Designing a minibinder against a peptidase M15A domain

A lone tryptophan, the only one in the target sequence, sits on a helix at the site of interest on the Peptidase M15A C-terminal domain-containing protein. Its partner here is a 94-residue minibinder. All structures and outcomes below are computed, and none has been checked by experiment.

Target: MLEFKPGVSVDGIKKEIITIICFLGYVFESMGKPLVITSCTDGKHMKGSKHYSGNAIDIRSRHLTKKEIDSLISRFKFWFDKDYDIVLEKDHIHVEYDPH

Starting binder: WKGLEKKFAKLFLLFLKNVKDFLYDYLVKGFNSKNPPKKIKDIFELIRLFAQVDTQTDKKEALKAYKKIKKLFKEMNIDEEAIKEVEEIIKELA

A model of the two together, with the target as the first chain:
Amino acid sequence: MLEFKPGVSVDGIKKEIITIICFLGYVFESMGKPLVITSCTDGKHMKGSKHYSGNAIDIRSRHLTKKEIDSLISRFKFWFDKDYDIVLEKDHIHVEYDPH
Amino acid sequence: WKGLEKKFAKLFLLFLKNVKDFLYDYLVKGFNSKNPPKKIKDIFELIRLFAQVDTQTDKKEALKAYKKIKKLFKEMNIDEEAIKEVEEIIKELA
């Protein structure tokens, strides 16, 4: 099921990110694990961050195995083209819409 | 099964095209996870059914799940392109 960490704001979120959230919801349901959004337009990020424009989200990764993370990343890259990015970071996965 | 992977992806994207504005409005107007509207509950049930068919190895059980997807599509007035695509998948599984 879709969950939000307390304090997450979706104010200004873009429709391209809604598509990502729906895809992630489908993938996490297939794994039998909750999709937890840990950041969207809230918080402090680097200058120019896609979070500030509603074009990025962070999702929790610590409840996932290495195999599940690799599968998620592989499936994301199969479904989404080069205008979308997914990056594994220390304690979360960062996903963004970044068209040229 | 693998031959259906592209048809499954097309069907899911057609589904999203039909519902994304309702999901957008729901999220930006304040997410209420305890008591979502029926249309939102139906969208979540469809996502669950899509996840079920993705992991299903039994052809008969996959067919049952796709028929439930079609039924919900019709109840929600999802457009004819999506209904036609799920009907093609059902026909191939039959």

At the start, binder helix 1 runs from target W79 and Y26 past C22 and I18 to F4, while helix 2 lies against target Y26, E29 and S30. Mutations always refer to the binder. Each mutant is built on and compared with the current lead, initially the starting binder.

1. What does F8->H/D21->L/F31->Q/A51->N do? Result: It is predicted to weaken binding, and its placement on the target is uncertain. In the lead, binder F8 rests on target Y26 and W79, D21 forms a salt bridge with target K15, F31 touches target F4, and A51 meets target E29 and S30. Losing a charge pair or making nonpolar contacts polar could each hurt, but the mutations cannot be separated.

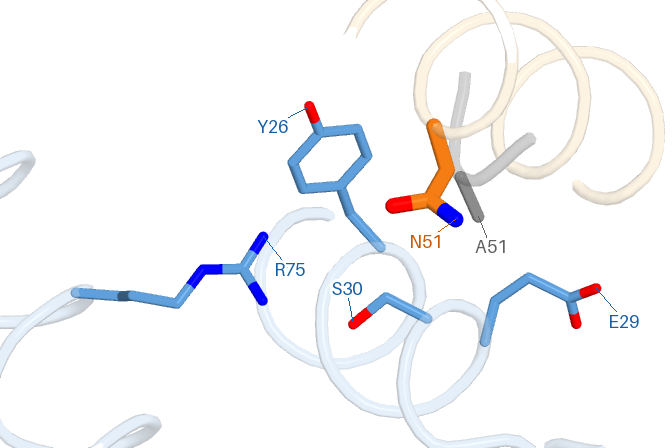
Binder A51->N near target Y26, E29, S30 and R75, with the old side chain gray, the new one orange and target residues blue. The close-ups each come from a single predicted structure, whose polar contacts are dashed; the text follows the consensus of the predictions, so the two can differ.

2. How does Y24->Q, in helix 1, fare? Result: Predicted binding is about the same, so the lead stays. The tyrosine lies against target I13, K15 and I18. Glutamine keeps the K15 and I18 contacts and hydrogen-bonds to the backbone of I13, which may offset the loss of the ring.

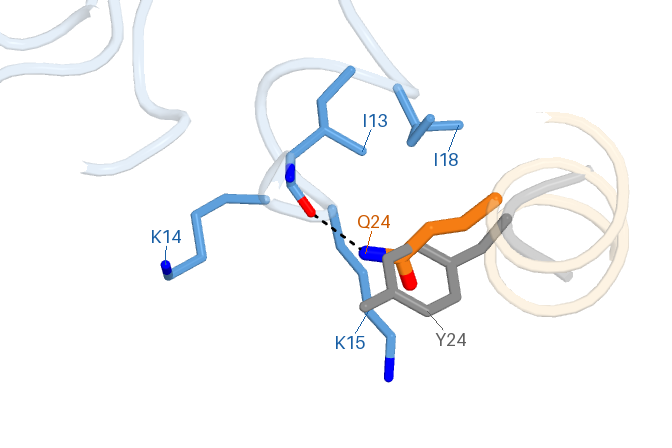
Binder Y24->Q with target I13, K14, K15 and I18.

3. What follows from A9->W/D54->T? Result: The predicted effect is negative, with no reliable bound structure. Binder A9 sits against target W79, where a tryptophan may not fit. Binder D54 hydrogen-bonds to target Y26 and pairs with target R75, a salt bridge that neutral threonine cannot make. Either mutation could be responsible.

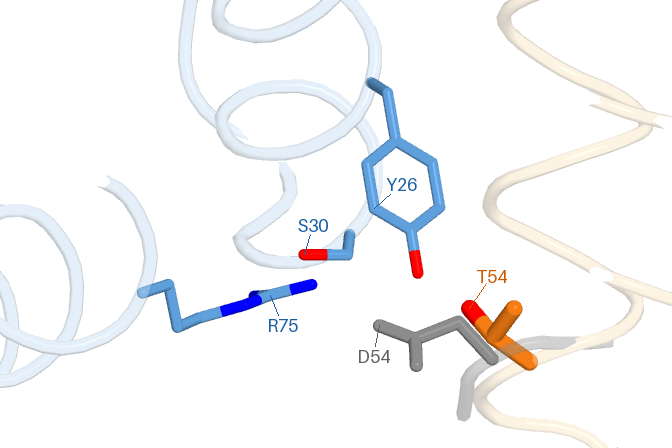
Binder D54->T with target Y26, S30 and R75.

4. What about A51->L alone, in helix 2? Result: It is predicted to be harmful, and the binding arrangement becomes uncertain. The alanine's methyl group lies against target E29 and S30. The helices probably approach too closely here to admit a leucine.

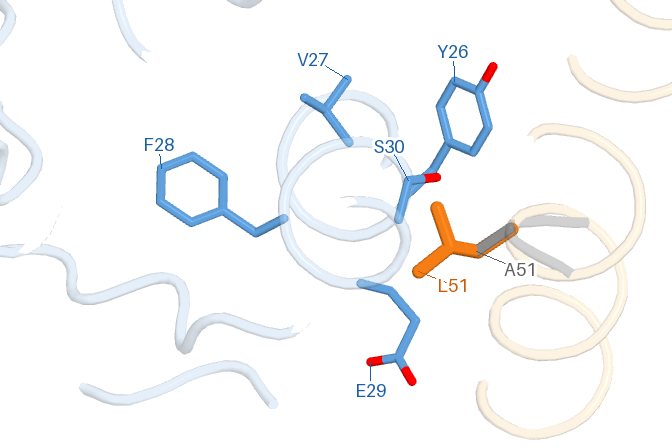
Binder A51->L, laid onto the earlier design's pose, with target Y26, V27, F28, E29 and S30.

5. What is the effect of F12->Q, in helix 1? Result: Predicted binding is weaker, and the mutant has no dependable placement. The phenylalanine nestles among target F23, Y26 and W79. A flexible, polar amide is probably a poor substitute for a ring in such aromatic surroundings.

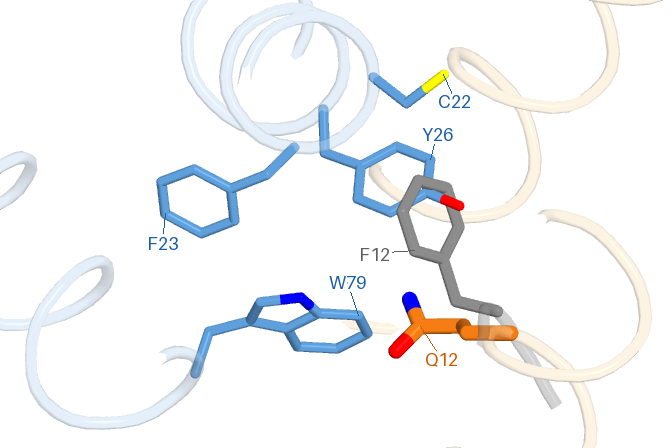
Binder F12->Q with target C22, F23, Y26 and W79.

6. How does F8->Y/R48->Q compare? Result: The pair is predicted to weaken binding, leaving the complex in doubt. Tyrosine adds a hydroxyl to a ring that lies against target Y26 and W79, where space may be short. Glutamine removes a positive charge beside target E29. Neither cost is isolated.

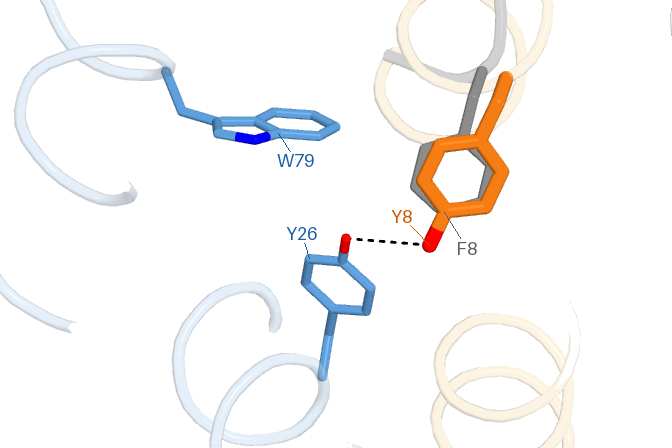
Binder F8->Y with target Y26 and W79.

7. What happens with L16->V/K20->E, both in helix 1? Result: Predicted binding is much stronger, and this mutant becomes the current lead. Where leucine touches target C22, valine touches both C22 and T19. Binder F12 also reaches C22, while binder Y24 loses target K15. The lysine at 20 only grazes target I18, and the glutamate only grazes K15, I18 and T19. A shorter side chain at 16 may seat the helix better, and removing a positive charge near target K15 may ease repulsion, but their shares are unknown.

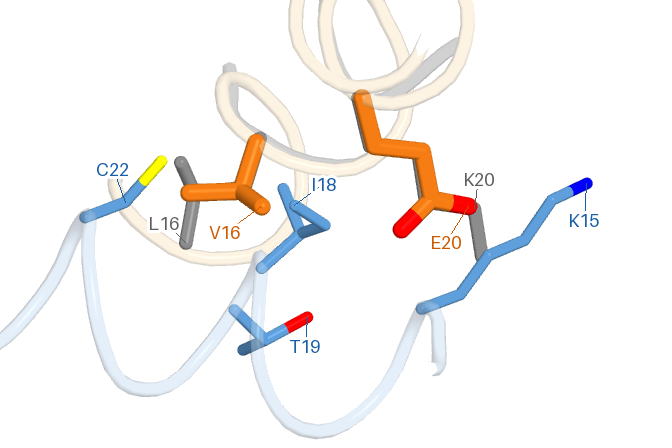
Binder L16->V/K20->E with target K15, I18, T19 and C22.

8. What does A9->D, in helix 1, do to this lead? Result: It is predicted to be harmful. Aspartate keeps alanine's contact with target W79 and adds a hydrogen bond to it, while binder A51 gains target Y26. These gains do not explain the outcome. One possibility is the cost of partly burying a charge with no opposite charge to pair with.

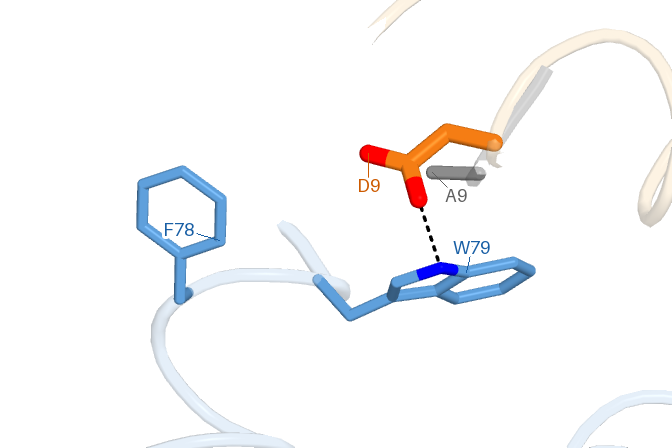
Binder A9->D with target F78 and W79.

9. Does E20->Q/Y24->N change anything? Result: The pair is predicted to be harmless but no real help, and is not kept. Glutamine settles against target K15, which glutamate only brushes. Asparagine keeps tyrosine's contact with target I18 and hydrogen-bonds to the backbone of I13. Position 20 apparently need not be negative, at least in this combination.

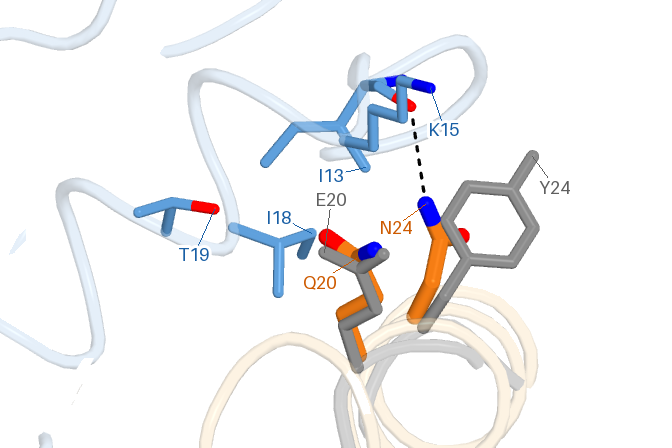
Binder E20->Q/Y24->N with target I13, K15, I18 and T19.

10. What comes of L13->Y/E20->A/R48->N/A51->T? Result: The predicted effect is strongly negative, and no trustworthy complex emerges. In the lead, binder L13 and E20 touch the target only lightly, near its T19, whereas R48 meets target E29 and A51 meets E29 and S30. Branched threonine may crowd position 51, as leucine seems to, though the other mutations could contribute.

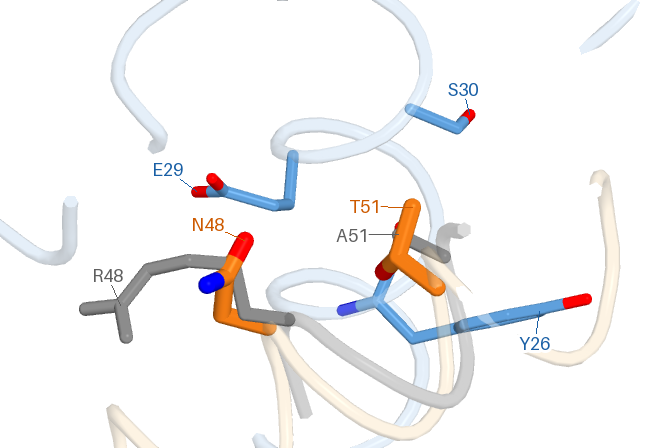
Binder R48->N/A51->T with target Y26, E29 and S30.

11. How does F12->V fare? Result: It is predicted to weaken binding greatly. Phenylalanine spans target C22, F23, Y26 and W79, but valine reaches only W79. New contacts from binder F50 to target Y26 and binder D54 to target S30 do not compensate. Being nonpolar seems insufficient here without the ring's size and shape.

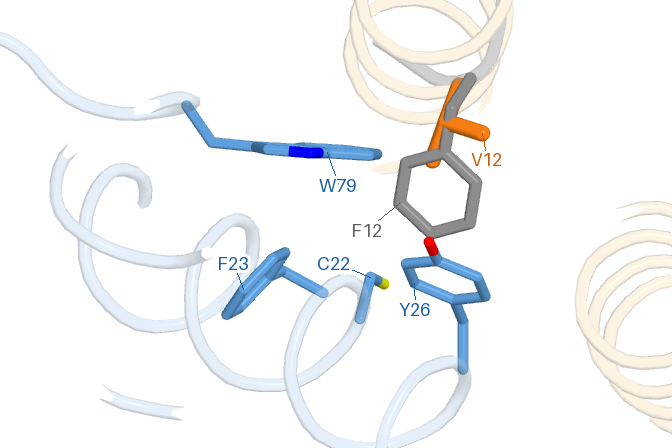
Binder F12->V with target C22, F23, Y26 and W79.

12. What does E5->D/A51->G do? Result: Predicted binding is weaker. Binder E5 just brushes target F78, and the shorter aspartate makes no lasting contact. Glycine gives up alanine's snug fit against target E29 and S30, although binder F50 gains target Y26 and binder D54 gains S30. Glycine also tends to destabilize helices, so position 51 is the likelier cause, though it is not isolated.

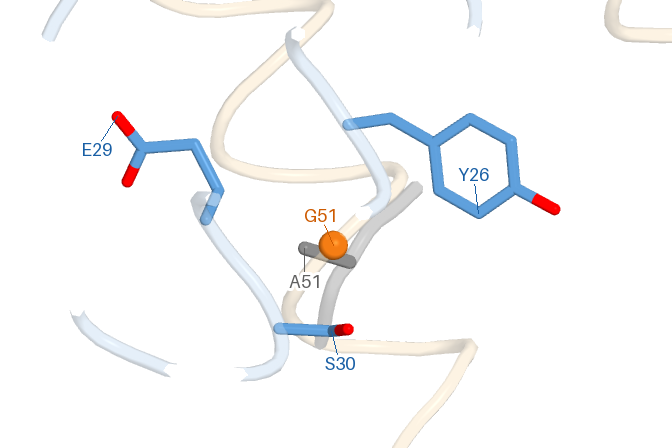
Binder A51->G with target Y26, E29 and S30.

13. What does Y24->Q do on the current lead? Result: It is predicted to be helpful, and is carried forward. Glutamine again hydrogen-bonds to the backbone of target I13 and keeps I18, and binder E20 gains a hydrogen bond to target T19. Mutant 2 had lysine at 20 and leucine at 16, which may be why the same mutation made no difference there.

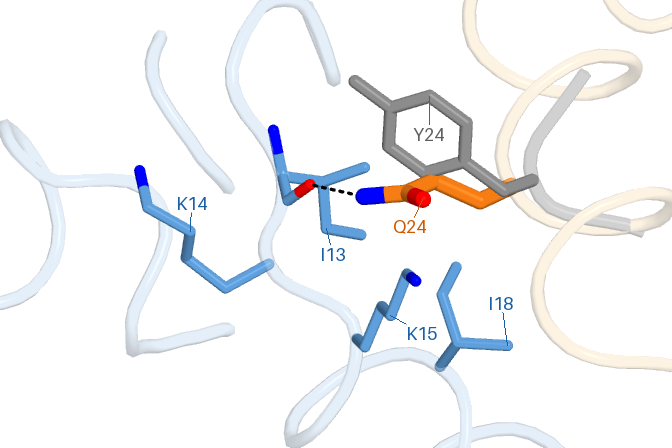
Binder Y24->Q with target I13, K14, K15 and I18.

14. What is the outcome of F8->Q/F12->V? Result: Predicted binding is much weaker. Glutamine only skims target Y26 and W79, on which F8 rests, and valine again loses target C22, F23 and Y26. Gains elsewhere, including binder K6 against target F78, fall short. F12->V is very damaging alone, so this says little about position 8.

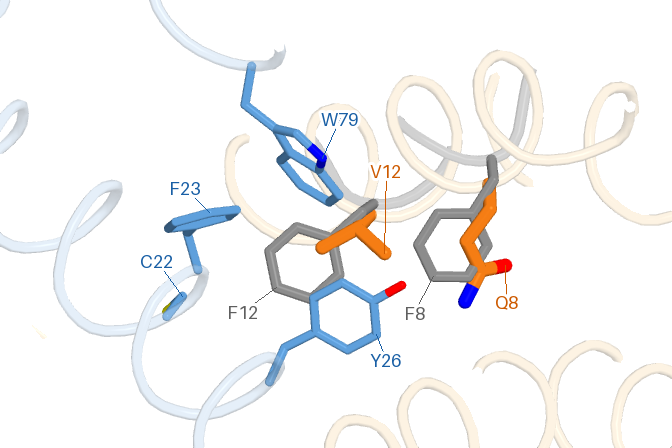
Binder F8->Q/F12->V with target C22, F23, Y26 and W79.

15. What about F8->A/A9->D/L23->M/D58->S? Result: The set is predicted to strengthen binding and becomes the current lead. Alanine at 8 gives up target W79 and hardly reaches Y26. Binder D9, replacing an alanine that touches W79, now lies against target F23, Y26 and W79, hydrogen-bonds to Y26 and W79, and forms a salt bridge with R75. Binder M23 keeps leucine's contact with target I18, and loop position 58 stays clear of the target. Binder K6, K10 and L13 gain target F78, W79 and F23 respectively, while binder F12 loses W79 and binder D54 loses its hydrogen bond to Y26. Removing the ring at 8 may let aspartate reach the charged partner it lacks in mutant 8, but no single mutation can be credited.

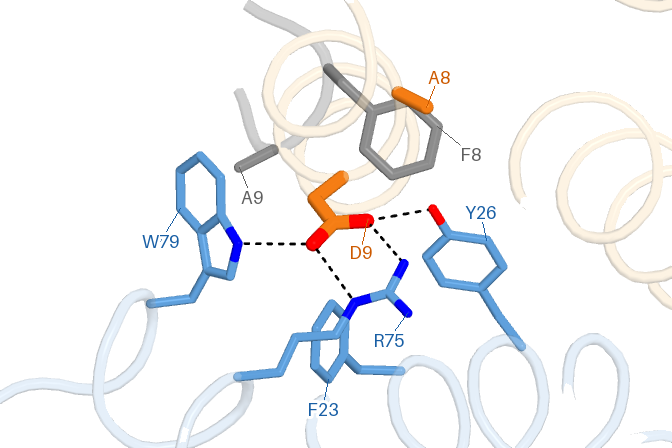
Binder F8->A/A9->D with target F23, Y26, R75 and W79.

16. How does F12->I/L13->N fare? Result: It is predicted to be very harmful, with no credible placement. In the lead, binder F12 covers target C22, F23 and Y26, and binder L13 lies on target F23 and W79. Isoleucine probably cannot fill the ring's space, and asparagine puts a polar group against an aromatic surface. Both may matter.

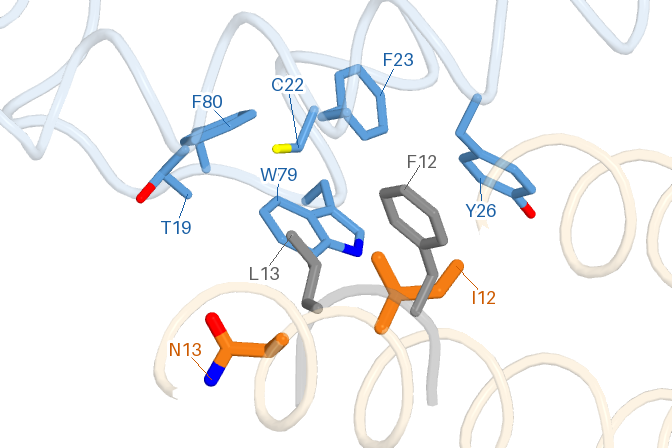
Binder F12->I/L13->N with target T19, C22, F23, Y26, W79 and F80.

17. What follows from D9->E/F12->Y/L27->E/I47->L? Result: Predicted binding is far weaker, and the bound structure is uncertain. Glutamate at 9 may be too long for aspartate's bonds to target Y26, R75 and W79. Tyrosine brings a hydroxyl toward target C22 and F23, E27 puts a charge where leucine meets target F4, and L47 reshapes a contact with target Y26 and E29. The blame cannot be divided.

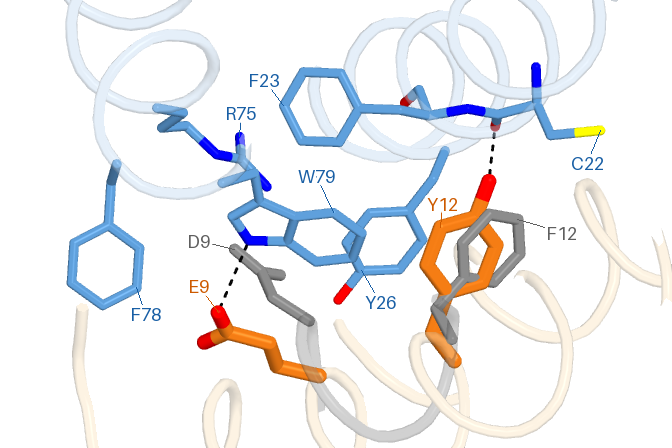
Binder D9->E/F12->Y with target C22, F23, Y26, R75, F78 and W79.

18. What does D9->P/S33->E do? Result: The predicted effect is strongly negative. Proline touches only target W79, losing aspartate's hydrogen bonds and salt bridge, and may distort helix 1. Binder K6, K10 and L13 lose their recently gained contacts, which new ones from binder F12 to target W79 and binder F44 and I47 to target M1 do not make up for. Loop position 33 has no lasting target contact either way, so proline is the likely cause.

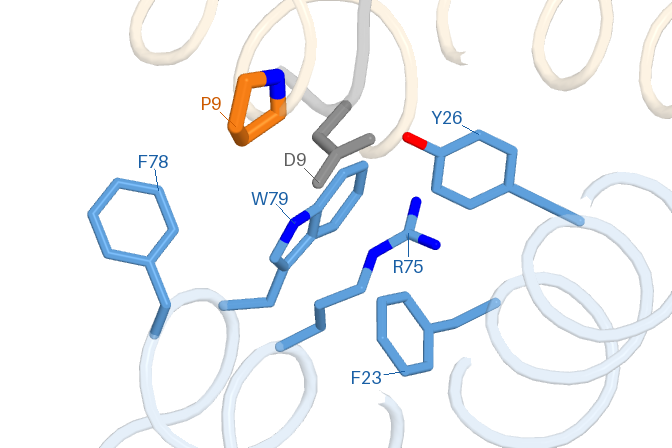
Binder D9->P with target F23, Y26, R75, F78 and W79.

The best design is mutant 15, which carries F8->A/A9->D/L16->V/K20->E/L23->M/Y24->Q/D58->S. Its predicted binding is much stronger than the starting binder's, and its interface is modelled with confidence.

Final binder: WKGLEKKADKLFLLFVKNVEDFMQDYLVKGFNSKNPPKKIKDIFELIRLFAQVDTQTSKKEALKAYKKIKKLFKEMNIDEEAIKEVEEIIKELA

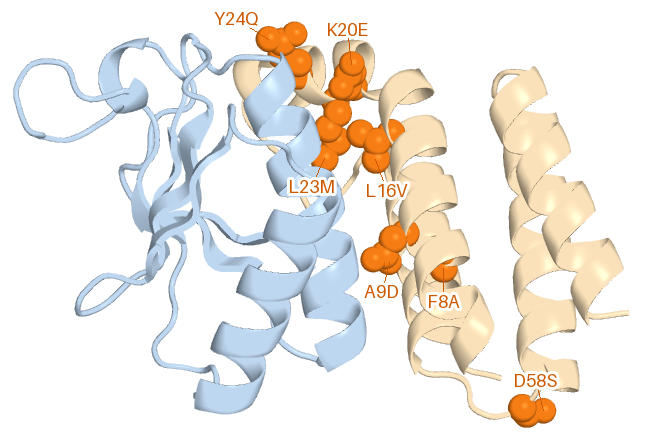
The whole final complex, with the target pale blue, the binder pale orange and side chains that differ from the start as orange spheres.

What does this target want from a binder? Above all, the predictions favor phenylalanine at binder position 12, against target C22, F23 and Y26, with leucine at 13 covering target F23 and W79. They favor aspartate at 9 when it can reach target Y26, R75 and W79, as it does in the design with alanine at 8. Further along helix 1, they favor compact valine at 16 together with glutamate at 20, near target T19, and in that setting glutamine at 24 to bond with the backbone of target I13. On helix 2, they favor alanine at 51 against target E29 and S30. The best design also keeps salt bridges from binder D21 to target K15 and binder D54 to target R75, and nonpolar L27 and F31 against target F4, though none of these is tested alone.

The predictions argue against small or polar replacements at 12, bulk at 51, and aspartate at 9 without a charged partner. With less certainty, they also argue against glycine at 51 and proline at 9.